# Mutations in a nanobody designed against CpaF

The surface covered by the binder was built from a helical face, a neighbouring stretch of strand and a second, short helical segment with adjoining loops. It combined exposed aromatic side chains with a cluster of acidic ones. The target was a sequence annotated as the Flp pilus assembly ATPase CpaF from an unclassified Microbacterium, possibly a single domain of that protein, and the binder was a 122-residue nanobody. All structures and binding outcomes described here were computed, and none was measured.

Target sequence: MMMSVDVPDPDVDAGQVIVSLTVFSADPIDQLASFGTERAAGESEHRYSLGTITFDQPDWNARIDQLESALDTLLDFLDPLPEAVLHAEGTVVRIFMTLPRGAETISARLVRRLANLNVTLWIDT

Starting nanobody: QVQLAESGGGLVQAGGSLRLSCAASGRTDSIIAMGWFRQAPGKERDFVAGIRLSDGATYYADSVKGRFTITRDNYKNTLYLQMDSLKPEDTAVYYCKGTVYDSSSGRGYKVWGQGTLVTVSS

This is the structural model for those sequences.
């Protein structure tokens, strides 16, 4: 089975990546008050949009590095949150990712950082 | 590339005020957030205040909220930290941080200044 294919795949070669960092919380988070978004009718959760990075990189090898850099950069917005808030029962810290179809790599270092910050990933291809 | 230079540190008595400055130079249009951190002797570097450059949203550590004010002068590419009602526990080396992401190149990194010492005496 071919592990790496140089022949273009239209979905992979589209190259667009969108990543965003959002915090959902049952209770207000005072440290994030300025990031709050309007709650939709019927929603019980507070939503805080911390940042979004978009880039277009059709070269898979370069995209791996750019994705890691983008994720690492977004996580800086969690700096104001104490560990107790990050791990609170009613708090969900989530990165939403829209990726080109195909494979992507997330380094062990970044996986460890995500775990330490209690970050979940939601991936849409 | 982005470079940061802090100034304004010094010795001040408790209850006093001090304003720190952080001048940004280089490719400053790629900065997405700026902030202040501090490190007291024997402790880890702690977050103080930050600003998201896209919309100017500011955020503060609980320990400084109401006493410190972060602002940015876009014309001078300078970040300020106005520190009022200073306490001895505010004594630390203060660092300016820039979070840089250039979406066209996909390059992101963190930039730190050299630090400026603030000493608050009782």
């Amino acid at each position: 089975m071919m592990m790496s294919v140089d022949v273009p795949d239209p979905d992979v070669d589209a190259g667009q990546v969108i990543v965003s960092l959002t915090v959902f919380s049952a209770d207000p988070i005072d440290q994030l008050a300025s990031f709050g978004t309007e709650r939709a009718a019927g929603e019980s959760e507070h939503r805080y949009s911390l940042g979004t990075i978009t880039f277009d990189q059709p070269d898979w090898n370069a995209r791996i590095d750019q994705l890691e850099s983008a994720l690492d950069t977004l996580l800086d917005f969690l700096d104001p949150l104490p560990e107790a808030v990050l791990h609170a029962e009613g708090t969900v810290v989530r990165i939403f990712m829209t990726l080109p179809r195909g494979a992507e790599t997330i380094s062990a270092r970044l996986v460890r950082r995500l775990a330490n910050l209690n970050v979940t990933l939601w991936i849409d291809t | 590339q982005v470079q940061l230079a802090e100034s304004g540190g010094g010795l001040v008595q408790a209850g006093g005020s001090l304003r720190l400055s952080c001048a940004a130079s280089g490719r400053t249009d790629s900065i997405i957030a700026m902030g202040w951190f501090r490190q007291a002797p024997g402790k880890e570097r702690d977050f103080v205040a930050g600003i998201r450059l896209s919309d100017g949203a500011t955020y503060y550590a609980d320990s400084v909220k109401g006493r410190f004010t972060i602002t940015r002068d876009n014309y001078k590419n300078t970040l300020y930290l106005q520190m009022d009602s200073l306490k001895p526990e505010d004594t630390a080396v203060y660092y300016c941080k820039g979070t840089v992401y250039d979406s066209s190149s996909g390059r992101g990194y963190k930039v730190w200044g050299q630090g400026t010492l603030v000493t608050v005496s009782s």

Residues are numbered sequentially along each chain, without an antibody numbering scheme. The target's main helical face carried Q66, S69, T73, D76, F77 and D79, its strand carried S49, L50, I53 and F55, and its short helix carried S34 and F35. Every mutation was made in the nanobody. Each mutant was built on and compared with the current lead, initially the starting design.

## Y59F/G108N

Y59F/G108N was expected to be a much weaker binder than the starting design. In CDR2, Y59 had rested against target F35 and P80, while the backbone of G108 in CDR3 had hydrogen-bonded to target S69. The mutant could not be placed reliably on the target. Either the lost hydroxyl or the replacement of a flexible glycine may have been responsible.

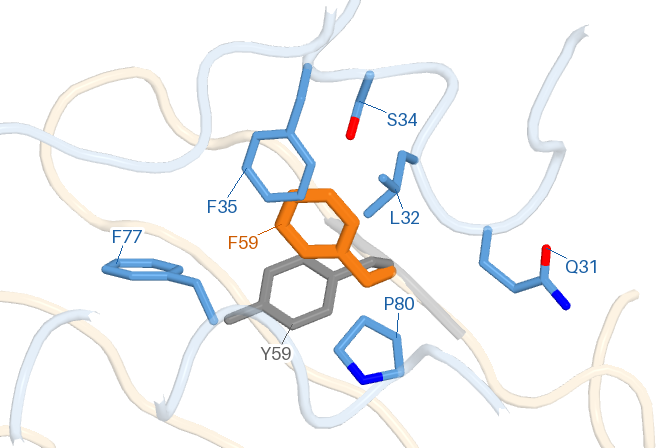
Y59F laid onto the earlier design's pose near target F35, F77 and P80, with the old side chain gray, the new one orange and target residues blue. Dashes in these pictures mark polar contacts in a single prediction; only those that persist from model to model count as bonds in the text.

## K97L/S103T

Predicted binding was reduced for K97L/S103T, and no dependable binding mode emerged. K97 in CDR3 had formed salt bridges with target D76 and D79, whereas S103 only grazed target T54 and F55. Leucine cannot pair with carboxylates, making K97L the likelier cause, although it was not tested alone.

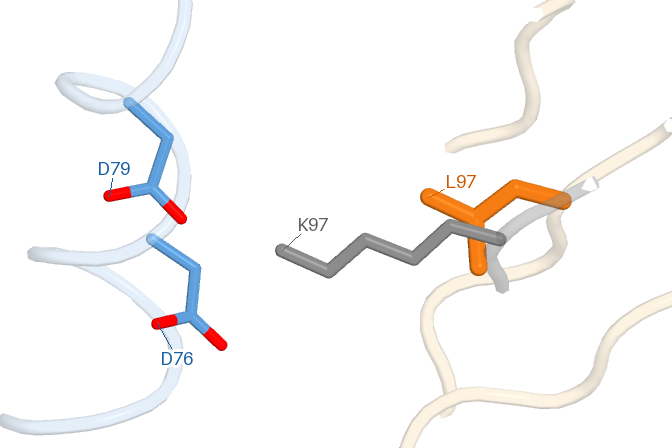
K97L beside target D76 and D79.

## R52D

R52D had a far lower predicted affinity. The CDR2 arginine had lain against target F35 and F77 and hydrogen-bonded to the backbone of target S49 and L50. Aspartate lacks both the reach and the hydrogen-bond donors for this, and adds negative charge near an acidic surface, which probably explains why the complex became uncertain.

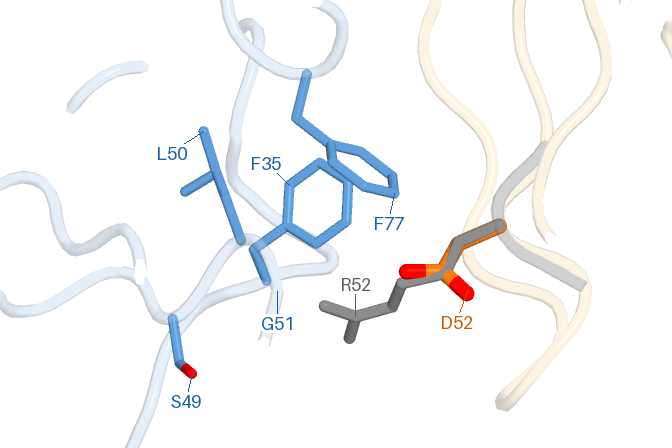
R52D overlaid on the earlier pose, with target F35, S49, L50 and F77.

## A33G

With A33G, predicted binding was weaker. The methyl group of this CDR1 alanine had touched target F77, and without it the model settled on no clear orientation. Glycine may have left a small gap against the ring, or loosened the loop.

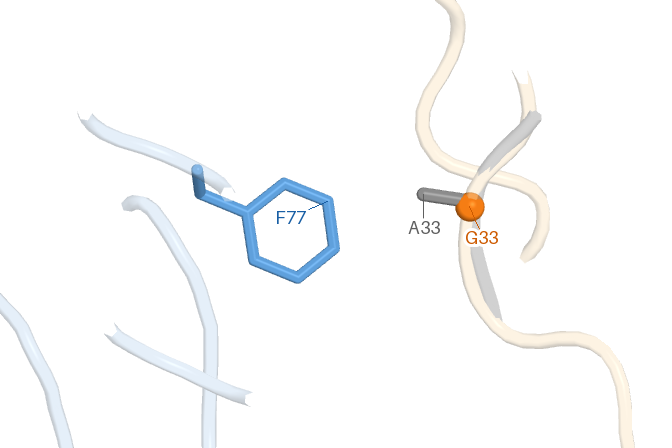
A33G next to target F77.

## I32F

I32F was expected to be a stronger binder and became the current lead. In CDR1, I32 had contacted target T73 and F77, while the phenylalanine kept T73 and exchanged F77 for target I53. Elsewhere, binder Y101 gained a hydrogen bond to target Q66, and binder K110 gained one to the backbone of target D72. The benefit may therefore have come partly from a resettling of CDR3.

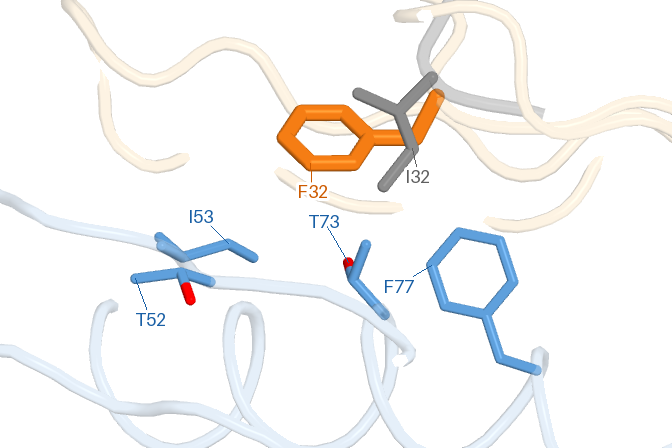
I32F among target T52, I53, T73 and F77.

## R52I/K97H

Predicted affinity fell sharply for R52I/K97H, which had no trustworthy placement. Isoleucine could not reproduce the hydrogen bonds from R52 to the target strand. Histidine, shorter than lysine and mostly neutral, was a poor substitute opposite target D76 and D79. Either loss could have mattered.

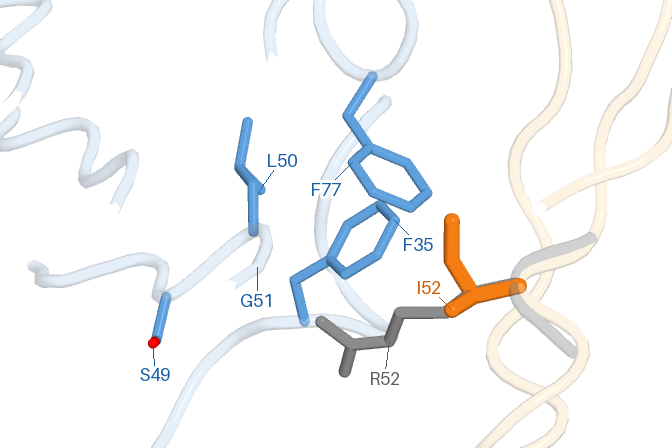
R52I superimposed on the earlier pose near target F35, S49, L50 and F77.

## F32S/Y101L

F32S/Y101L showed much weaker predicted binding than the I32F lead. F32 had covered target I53 and T73, and Y101 in CDR3 had lain across target I53, S69, A70 and T73 while hydrogen-bonding to Q66. Removing both rings presumably uncovered this shared patch, and the model no longer found a convincing complex.

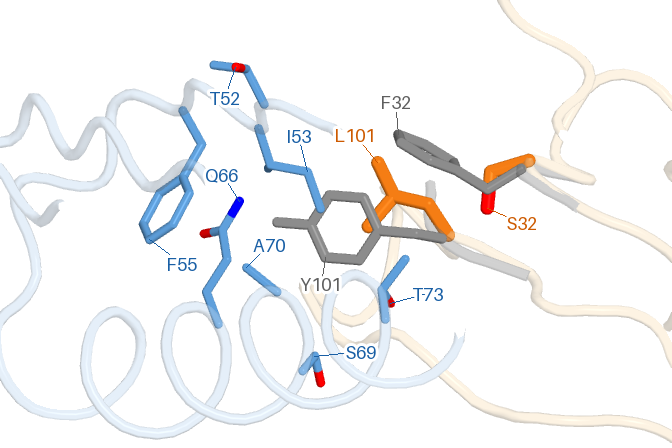
Y101L and F32S laid onto the earlier pose, with target I53, Q66, S69, A70 and T73.

## F32V/T58A

Predicted binding was greatly improved by F32V/T58A, which replaced I32F as the current lead. Valine gave up the ring's packing against target I53 and only brushed target T73 and F77. In CDR2, A58 retained the hydrogen bond that T58 had made to target S34, as it came from the backbone. These contacts did not explain the gain, and neither mutation could be credited separately. A large side chain at position 32 was evidently not required.

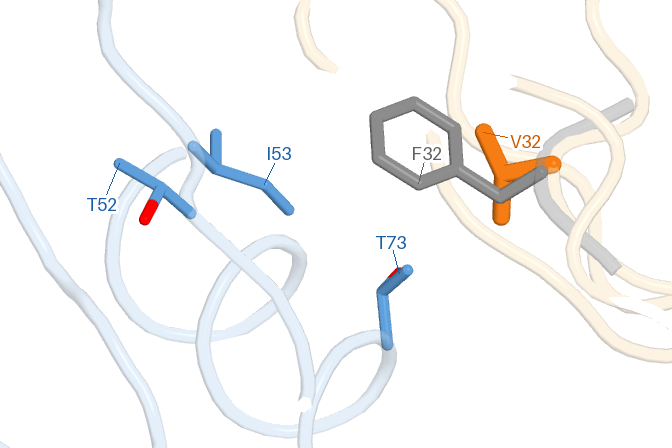
F32V near target T52, I53 and T73.

## A57P

A57P was expected to be a far weaker binder than the F32V/T58A lead. The CDR2 alanine had sat against target F35, but proline contacted target S34 instead. The hydrogen bonds from binder A58 to target S34 and from binder R52 to target S49 disappeared, as did the contact of binder A33 with target F77. CDR3 gained contacts with target S69 and D72, but binder K97 came close to the like-charged target R113. The rigid proline probably displaced CDR2 and shifted the wider interface.

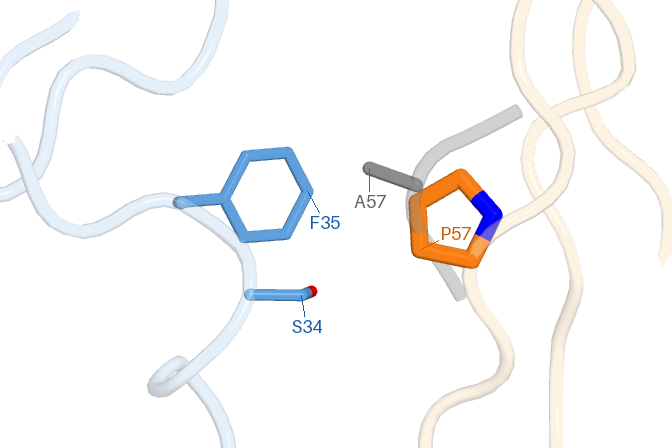
A57P beside target S34 and F35.

## G106S

For G106S, predicted affinity was much lower. The CDR3 glycine had scarcely reached target Q66 and S69, whereas serine pressed against target F55 and Q66. Binder S105 and G108 gained backbone hydrogen bonds to target Q66 and S69, respectively. However, binder Y101 lost its bond to Q66, and binder Y59 lost contact with target F77. The new contacts appeared to come at the expense of a better arrangement.

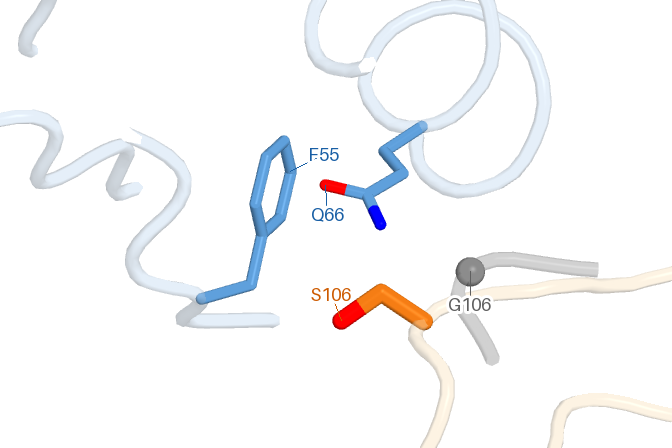
G106S with target F55 and Q66.

## Y101N/G106N

Y101N/G106N greatly reduced predicted binding and left the nanobody's position unresolved. Asparagine was too small and polar to replace the broad contact of Y101 with target I53 and the helix. Position 106 also acquired a side chain, as in G106S, so both mutations plausibly contributed.

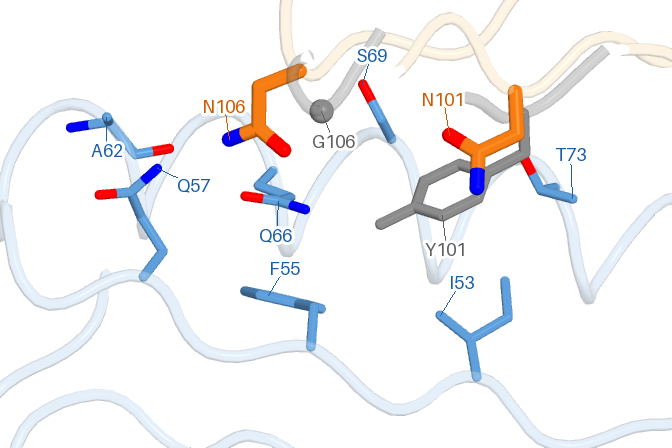
Y101N and G106N overlaid on the earlier pose near target I53, F55, Q66, S69 and T73.

## R52Y/K97N

Predicted binding was far weaker with R52Y/K97N, and no reliable complex was obtained. Tyrosine might in principle have suited target F35 and F77, but it could not mimic the arginine's hydrogen bonding to the strand. Asparagine also removed the charge facing target D76 and D79, so the tyrosine could not be judged alone.

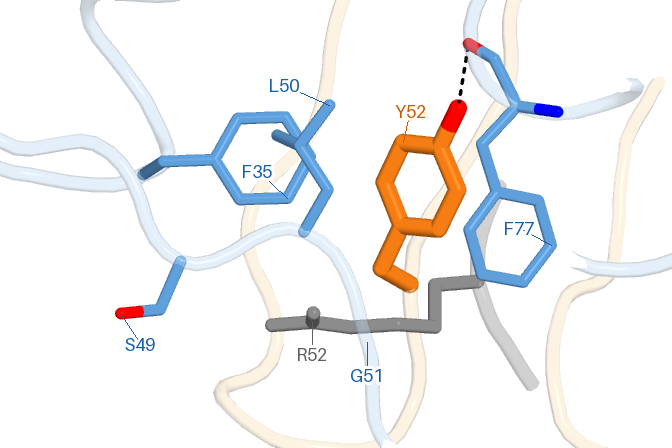
R52Y among target F35, S49, L50 and F77.

## T99K

T99K was expected to be a much weaker binder. T99 in CDR3 had fitted against target T73 and D76 and hydrogen-bonded to the latter. Although lysine complements aspartate in charge, the mutant had no well-defined docking position. The long side chain probably did not fit, and binder K97 and K110 already paired with D76.

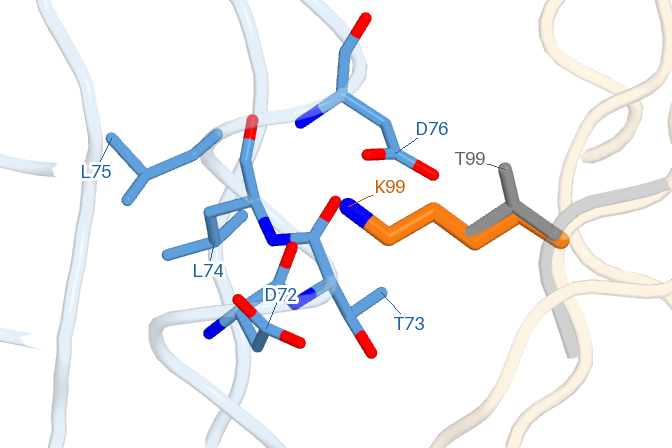
T99K laid onto the earlier pose beside target D72, T73 and D76.

## A57Q

A large drop in predicted affinity followed A57Q. The small alanine had contacted target F35, and with glutamine the binding geometry became uncertain. Together with A57P, this suggested little room for anything larger beside the target's short helix.

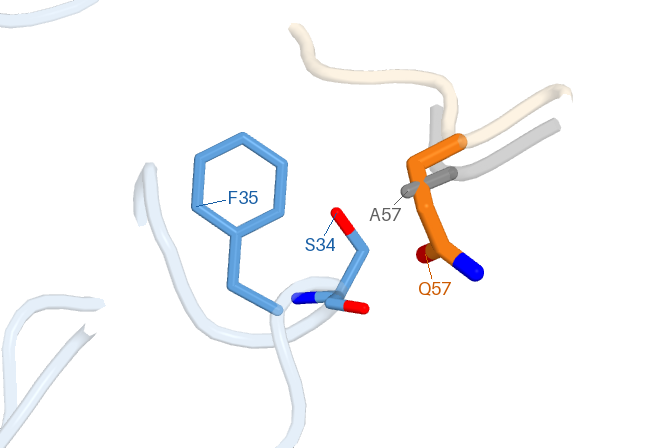
A57Q near target S34 and F35.

## T99N/K110D

T99N/K110D had much weaker predicted binding and no credible orientation. K110 in CDR3 had formed a salt bridge with target D76 and a hydrogen bond to the backbone of D72, despite lying near target R113. Aspartate might have suited R113, but would be expected to repel D76. T99N altered another partner of D76, so the two effects could not be separated.

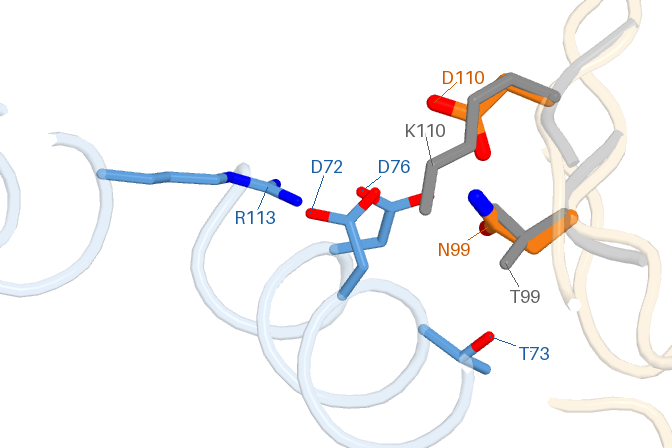
K110D and T99N superimposed on the earlier pose, with target D72, T73, D76 and R113.

## A57T/Y101L

Predicted binding was heavily reduced for A57T/Y101L, which the model could not dock with confidence. Threonine introduced a branched side chain beside target F35. Leucine kept position 101 hydrophobic but lacked the flat ring that covered target I53 and the helix, and the hydroxyl that reached Q66. Either change may have sufficed.

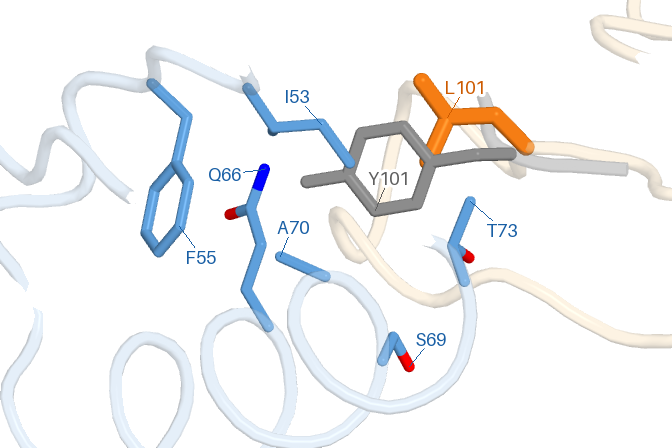
Y101L overlaid on the earlier pose among target I53, Q66, S69, A70 and T73.

## A57H

A57H gave a far lower predicted affinity. A histidine ring might have stacked on target F35, where alanine had made a small contact, but no convincing arrangement was found. This again pointed to limited space at position 57.

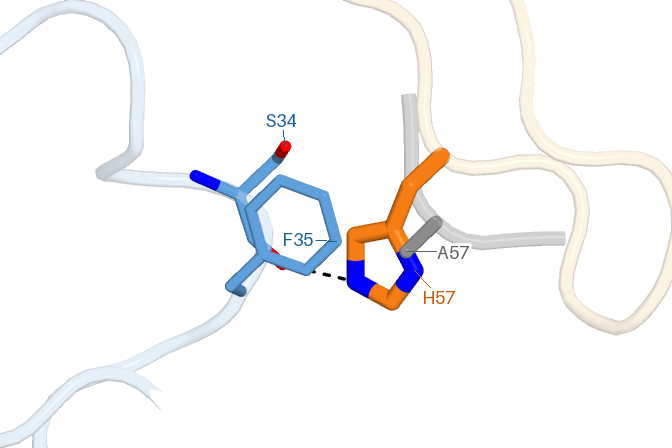
A57H next to target S34 and F35.

## G106A

G106A was expected to be a weaker binder, though the loss was smaller than with serine. Alanine likewise met target F55 and Q66, and binder S105 again gained a hydrogen bond to Q66 while binder Y101 lost its own. Even a methyl group thus seemed enough to rearrange this part of CDR3.

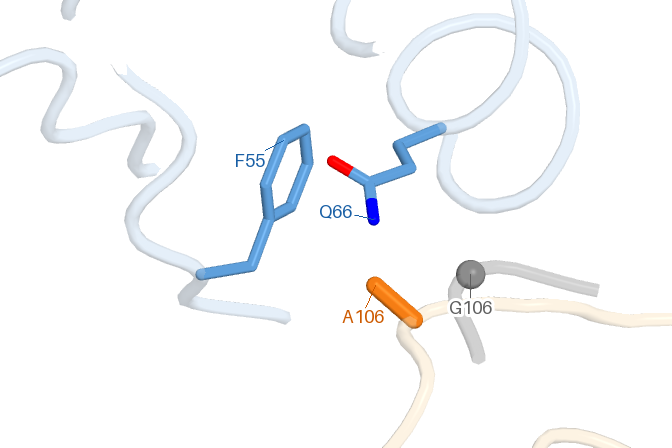
G106A beside target F55 and Q66.

## The final design

The best design overall was the F32V/T58A mutant, which differed from the start by I32V/T58A. Its predicted binding was much stronger than that of the starting nanobody, and its interface was modelled with moderate confidence.

Final nanobody: QVQLAESGGGLVQAGGSLRLSCAASGRTDSIVAMGWFRQAPGKERDFVAGIRLSDGAAYYADSVKGRFTITRDNYKNTLYLQMDSLKPEDTAVYYCKGTVYDSSSGRGYKVWGQGTLVTVSS

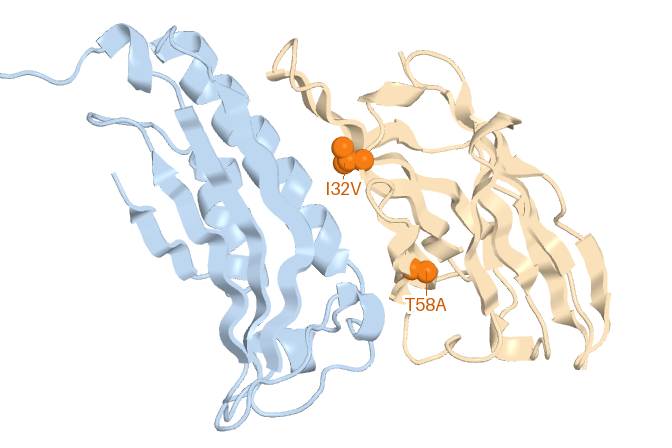
The final complex, with the target pale blue, the binder pale orange and the side chains that differ from the start as orange spheres.

## What the predictions favored on this surface

Around target F35 and F77, the predictions favored a long hydrogen-bond donor flanked by small residues. Binder R52 spanned both rings and reached the strand backbone, while alanines at binder positions 33 and 57 sat against F77 and F35. Binder Y59 also contacted both rings, and framework F37 and F47 covered the area of target D79 and P80. Valine at binder position 32 and alanine at 58 were favored as a pair.

Along the target helix, the preferred arrangement placed binder K97 opposite D76 and D79, with binder K110 and the compact T99 also engaging D76. Binder Y101 supplied a ring over target I53, A70 and T73 and a hydrogen bond to Q66. The evidence for K97, Y101 and K110 was less direct, since they were changed only in double mutants.

The predictions argued against removing the positive charges at binder positions 52, 97 and 110 or the ring at 101. They also disfavored enlarging A57, shrinking A33, placing lysine at 99 and adding a side chain at G106, even where this created new contacts.